The binder covers a largely hydrophobic surface of a DUF4143 domain-containing protein from Bifidobacterium. Strands rich in leucine, isoleucine and valine form much of it, joined by a few charged side chains and by loops that include both ends of the chain.

Target: MGGTNRIAYYRDEKGLEVDVILELVDGRWAAVGIKLSDLKVMEKNVDKLHAFKEKVCGNPLSQVREPEFMAFIVGRGDIAYRRDDGILVLPIATLGA

Starting nanobody (VHH): QVQLVETGGGLVQAGGSLRLSCVASGGTSVILIVGWFRQAPGKERDFVAGIIVQAGITYYQDSVKGRFTISRDNAKNTVYLQMNSLKPEDTAVYYCKAIAVPLGGDPTVYHVWGRGTLVTVSS

In silico complex, binder last:
């Protein structure tokens, strides 16, 4: 949907978890967390999303690009916004009622 | 930018079924969420159902739970609304809405609406 080629889920044994990894045909990608039931859990998971990016992108031998964006889809709130660290926050209520 | 086109509306008798389609095209954006809304004559546009497209997580207005099902086919860039057990009060123009992030340049969340498709449910 919208130009994505592959969707993956990631979790490792240290508890690092990404709900959706969107990979495009040209090697661009994005990571999306989904935290519908507990907004405080989103904030605790910001560091995990950054750690995932550092794990994937920080190895000079990996040749993996920086993601096009990182985002959380959350269950509470009524306004989409961008955090100071660049992560997008998208409440499901932005669809409406 | 992404464009949305709804199809599948029409006239149906009460108790009947219709399936609406929302086809997305154009642009280099990632679509994150798609929703269906409806607007009856003289009323405001109301939320009906939504889907977090990449995860397949769905949610519904209480008045349609059990009767309507939202689903997706990512290969066809299409989101469906299956409407069963239709009632005259379901008569409305049905719109799809997408929430997307553009690829390349500044990733800013944006919203787009389709043009709508009319559903008429006769008694």
């Amino acid at each position: 949907m919208g130009g994505t080629n592959r969707i993956a889920y990631y979790r490792d044994e240290k508890g690092l978890e990404v709900d959706v990894i969107l990979e495009l045909v040209d090697g661009r990608w994005a990571a999306v967390g989904i935290k519908l039931s507990d907004l405080k859990v989103m904030e605790k998971n910001v560091d995990k999303l950054h750690a995932f990016k550092e794990k994937v992108c920080g190895n000079p031998l990996s040749q993996v690009r920086e993601p096009e964006f990182m985002a959380f889809i959350v269950g509470r709130g009524d306004i989409a916004y961008r955090r100071d660290d660049g992560i997008l926050v998208l409440p499901i209520a932005t669809l409406g009622a | 930018q992404v464009q949305l086109v709804e199809t599948g509306g029409g006239l149906v008798q009460a108790g009947g079924s219709l399936r609406l389609s929302c086809v997305a095209s154009g642009g280099t954006s990632v679509i994150l969420i798609v929703g269906w809304f409806r607007q009856a004559p003289g009323k405001e546009r109301d939320f009906v159902a939504g889907i977090i497209v990449q995860a397949g997580i769905t949610y519904y207005q209480d008045s349609v739970k059990g009767r309507f099902t939202i689903s997706r086919d990512n290969a066809k860039n299409t989101v469906y609304l299956q409407m069963n057990s239709l009632k005259p009060e379901d008569t409305a123009v049905y719109y799809c809405k997408a929430i997307a992030v553009p690829l390349g340049g500044d990733p800013t969340v944006y919203h787009v609406w389709g043009r709508g498709t009319l559903v008429t449910v006769s008694s």

The structures here are computed, and every statement about binding is inferred from them, with nothing measured. Numbering runs sequentially along each chain rather than following an antibody scheme.

## Step 1: L103G

L103, in the binder's CDR3, rests against target L24, R28 and E68. With glycine there, the design is predicted to bind far more weakly than the start, and the change is dropped. The binder can no longer be placed reliably, which suggests that the leucine anchors this loop.

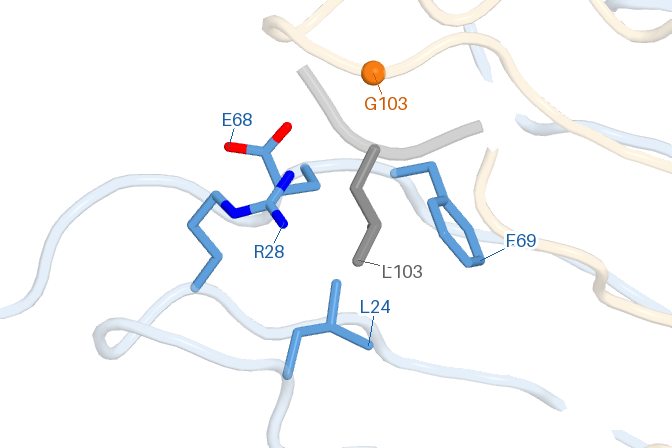
L103G beside target L24, R28, E68 and F69, with the old side chain in gray, the new residue in orange and the target's residues in blue. The close-ups each come from a single predicted structure, whose polar contacts are dashed; the text goes by what most predictions agree on, which may be fewer bonds.

## Step 2: G104I

The next binder residue, G104, only grazes target R28 and E68. Isoleucine makes predicted binding far weaker, so the glycine stays. Again no reliable pose emerges; the loop may need glycine's backbone freedom, or lack room for a branched side chain.

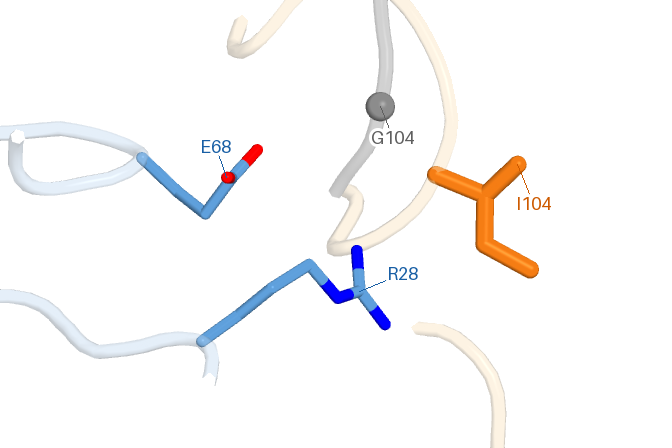
G104I with target R28 and E68.

## Step 3: A55F

In CDR2, A55 lies just within reach of target V20 and I34. The phenylalanine variant is predicted to bind more weakly and is set aside. Its ring presses against target V20, V32 and I34, but fitting that bulk may strain the loop.

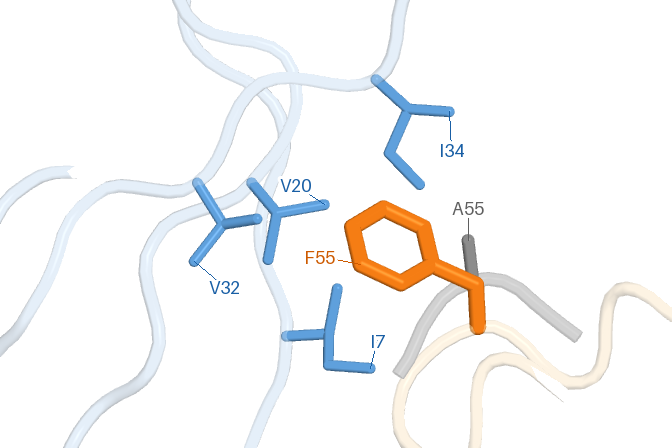
A55F among target I7, V20, V32 and I34.

## Step 4: V30M

V30 of CDR1 contacts target T4 and F69. Predicted binding is weaker with methionine, and valine is retained. The longer side chain keeps target F69 and trades T4 for L22 and A30, while binder I31 loses target G2. Reaching further may displace CDR1.

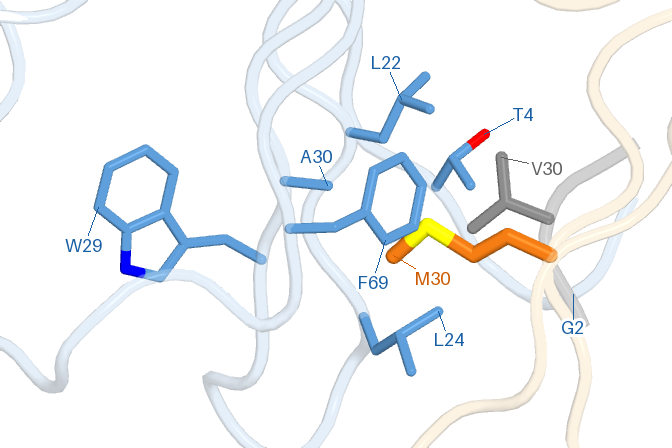
V30M with target residues including T4, L22, A30 and F69.

## Step 5: V34L

Binder V34, also in CDR1, brushes target L95. The leucine version is predicted to bind about as tightly as the start and is not kept. Its contact is equally faint, so the extra carbon probably adds little; binder I31 also loses target G2.

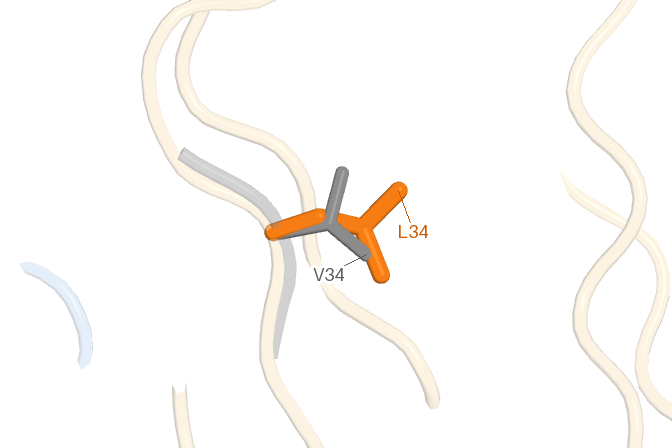
V34L, with no target residue near enough to draw.

## Step 6: Q54Y

Q54 in CDR2 hydrogen-bonds to the backbone of target M1 and lies against target I7, V20 and L22. With tyrosine, the nanobody is predicted to bind more tightly and becomes the best design so far. Y54 keeps all those contacts, although binder I31 loses target G2. An aromatic ring probably suits this hydrophobic patch better than an amide, while still allowing a hydrogen bond.

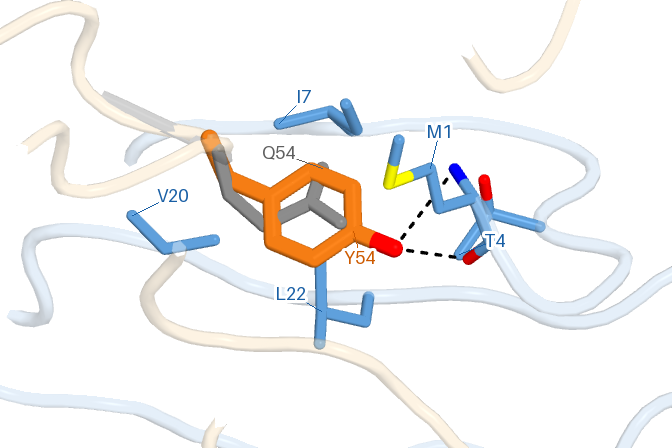
Q54Y among target M1, T4, I7, V20 and L22.

## Step 7: I31V

In the design carrying Q54Y, I31 of CDR1 touches target M1. Shortening it to valine leaves predicted binding about level, so isoleucine stays. V31 has no lasting target contact, and binder I57 loses target L36, suggesting that neither contact contributes much.

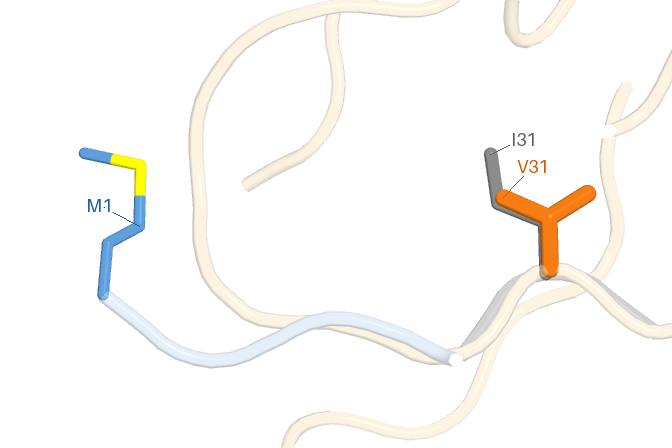
I31V next to target M1.

## Step 8: I99S

I99 of CDR3 sits against target L95 in the best design so far. The serine variant is predicted to bind more tightly, and I99S is carried forward with Q54Y. S99 contacts target L90, binder K97 gains a hydrogen bond to target T94, and binder H111 reaches target A97. Meanwhile binder I33 and F47 lose target L95, and binder I31 loses target M1. The smaller residue may let the target's C-terminal tail settle differently against CDR3.

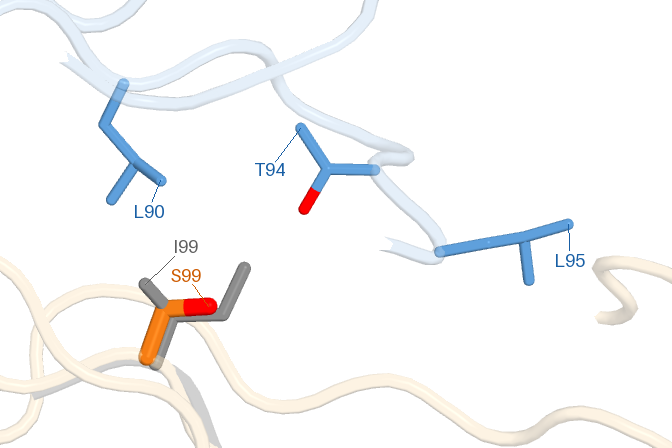
I99S with target L90, T94 and L95.

## Step 9: I52F

CDR2's I52 meets target I34 and I73. Phenylalanine is predicted to bind about as well as the best design so far and is not adopted. The ring adds target V20 and V32, but binder Y59 and K97 lose their hydrogen bonds to the target backbone, so gains and losses may cancel.

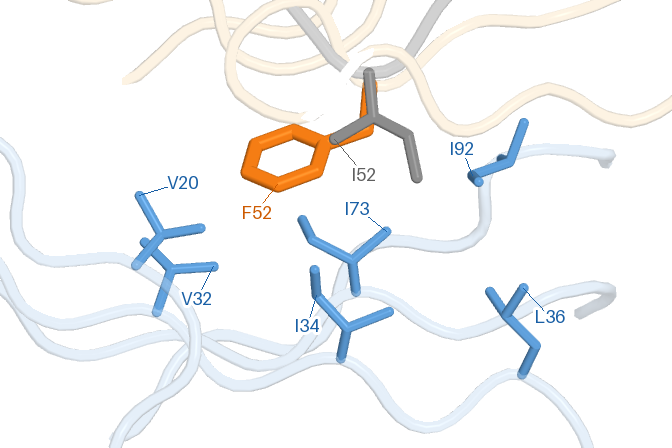
I52F with target residues including V20, V32, I34 and I73.

## Step 10: D106V

D106 in CDR3 forms a salt bridge with target R82. Predicted binding hardly moves with valine, and aspartate remains. V106 only skims the arginine, while binder P107 gains target F69. Either that contact compensates or the salt bridge is worth little, as is common when water can compete.

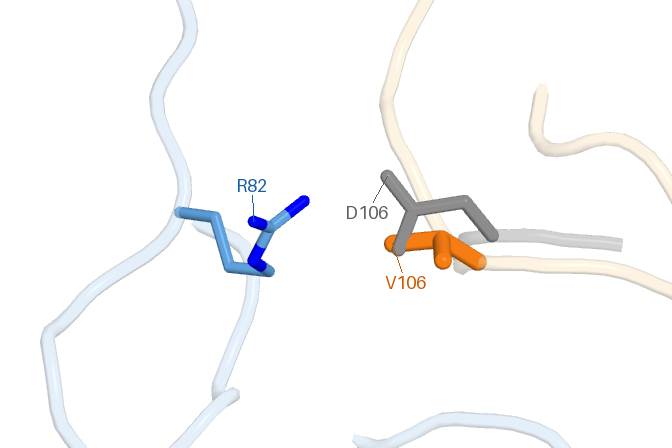
D106V beside target R82.

## Step 11: Y59L

Y59 of CDR2 leans on target I92 and hydrogen-bonds to its backbone. The leucine variant comes out even in predicted binding and is left behind. L59 contacts target G75 and I92 without the hydrogen bond, and binder K97 loses a bond to target T94. New contacts from binder framework residues F37, R45 and F47 may offset these losses.

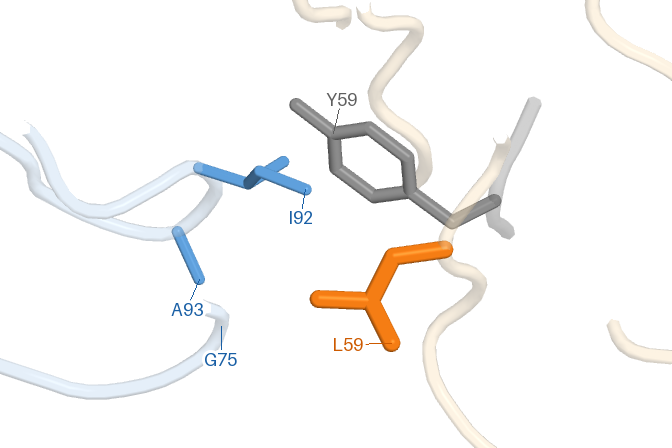
Y59L with target G75, I92 and A93.

## Step 12: T28K

Binder T28, in CDR1, makes no consistent contact with the target. Lysine has no clear effect on predicted binding, so threonine stays. K28 just reaches target G2 and probably remains mostly in solvent.

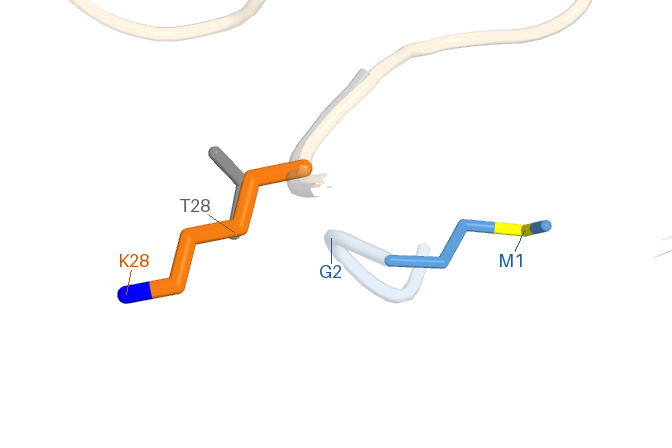
T28K near target M1 and G2.

## Step 13: T108V

T108 in CDR3 now touches target R82 and L88 only lightly. With valine, the design is predicted to bind much as before, and the change is dropped. The same faint contacts persist, suggesting that the hydroxyl is dispensable. Elsewhere, binder I31 regains target M1, while binder K97 and H111 lose the contacts gained in step 8.

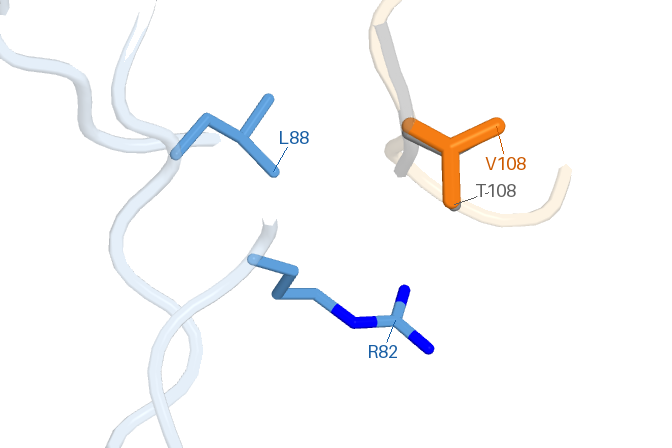
T108V with target R82 and L88.

## Step 14: I33L

I33 of CDR1 nestles among target I73, L90 and I92. Swapping it for leucine gives similar predicted binding, and isoleucine is retained. L33 holds all three contacts and adds target L95, though binder K97 and H111 again lose their step 8 gains. This hydrophobic patch appears to accept either shape.

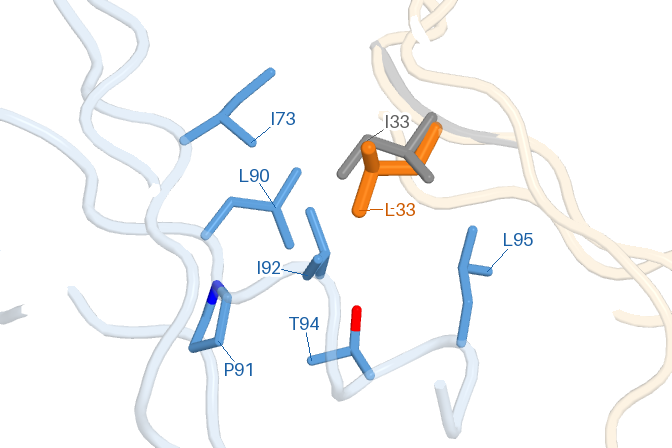
I33L with target residues including I73, L90, I92 and L95.

## Step 15: V101M

V101 in CDR3 lies against target F69 and L88. The methionine variant is predicted to bind more weakly and is discarded. M101 keeps both partners, but binder V30 loses target F69, and binder Y59 and K97 each lose a hydrogen bond. Despite new framework contacts, the longer side chain may push the binder into a poorer fit.

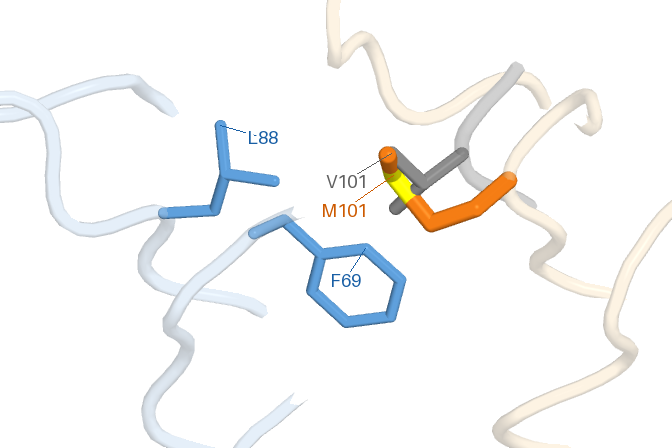
V101M beside target F69 and L88.

## Step 16: V109L

Further along CDR3, V109 contacts target A80 and L88. Leucine weakens predicted binding, so valine stays. L109 keeps target L88 and exchanges A80 for L90, while binder Y59, K97 and P107 each lose a hydrogen bond to the target. The added bulk plausibly shifts the binder away from those partners.

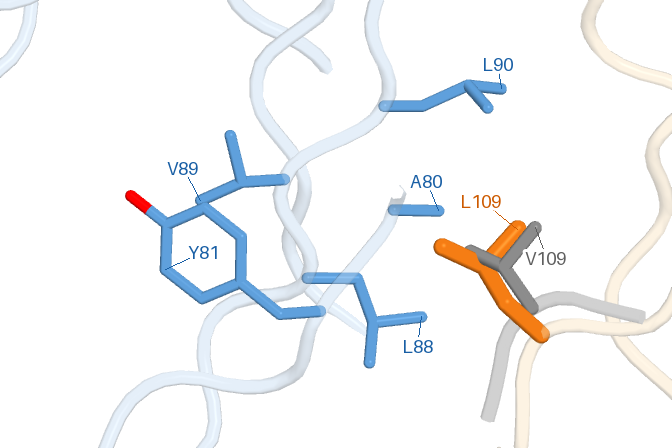
V109L with target residues including A80, L88 and L90.

## Step 17: V101A

Binder V101, still against target F69 and L88, is this time shortened to alanine. The result is predicted to bind more weakly and is not kept. A101 reaches only target F69. Binder G104 gains a backbone hydrogen bond to target E68, but binder Y54 loses target T4 and binder Y59 loses its bond to target I92. Taken with methionine, this suggests that valine's size matches the available space.

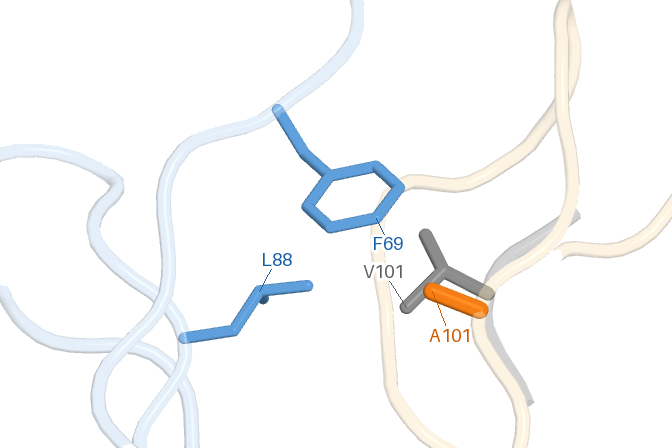
V101A beside target F69 and L88.

## The resulting design

The best design overall is Q54Y/I99S. It is predicted to bind far more tightly than the start, with moderate confidence in the modelled interface.

Final nanobody: QVQLVETGGGLVQAGGSLRLSCVASGGTSVILIVGWFRQAPGKERDFVAGIIVYAGITYYQDSVKGRFTISRDNAKNTVYLQMNSLKPEDTAVYYCKASAVPLGGDPTVYHVWGRGTLVTVSS

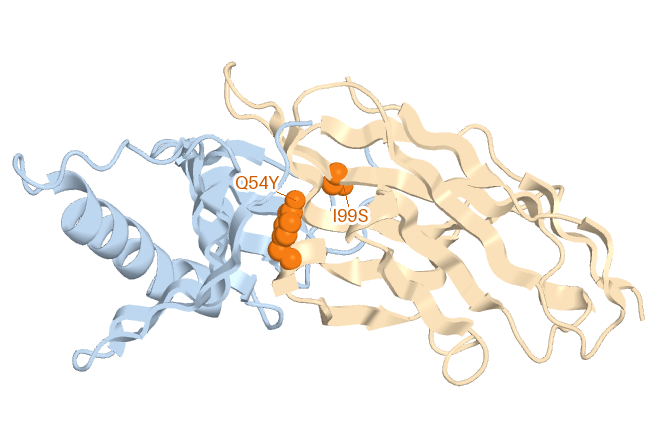
The whole final complex, with the target in pale blue, the binder in pale orange and the side chains of binder Y54 and S99 as orange spheres.

## What this target wants from a binder

The predictions favor hydrophobic side chains of well-matched size across the target's strands. In CDR3, that means leucine at 103 against target L24, R28 and E68, and valines at 101 and 109 around target L88. In CDR1, position 33 takes isoleucine or leucine against target I73, L90 and I92. In CDR2, position 52 takes isoleucine or phenylalanine, and tyrosine is preferred to glutamine at 54, over target I7 and L22.

Near the target's tail, the models prefer a small serine to isoleucine at binder position 99, with binder K97 hydrogen-bonding to target T94. The changes tried at binder positions 28, 31, 34, 59, 106 and 108 make little predicted difference, even where a salt bridge or hydrogen bond is removed.

The predictions argue most strongly against stripping the side chain from binder L103 or putting isoleucine in place of G104. They also disfavor shrinking binder V101 and adding bulk at 30, 55, 101 or 109, even when the larger residue touches more of the target.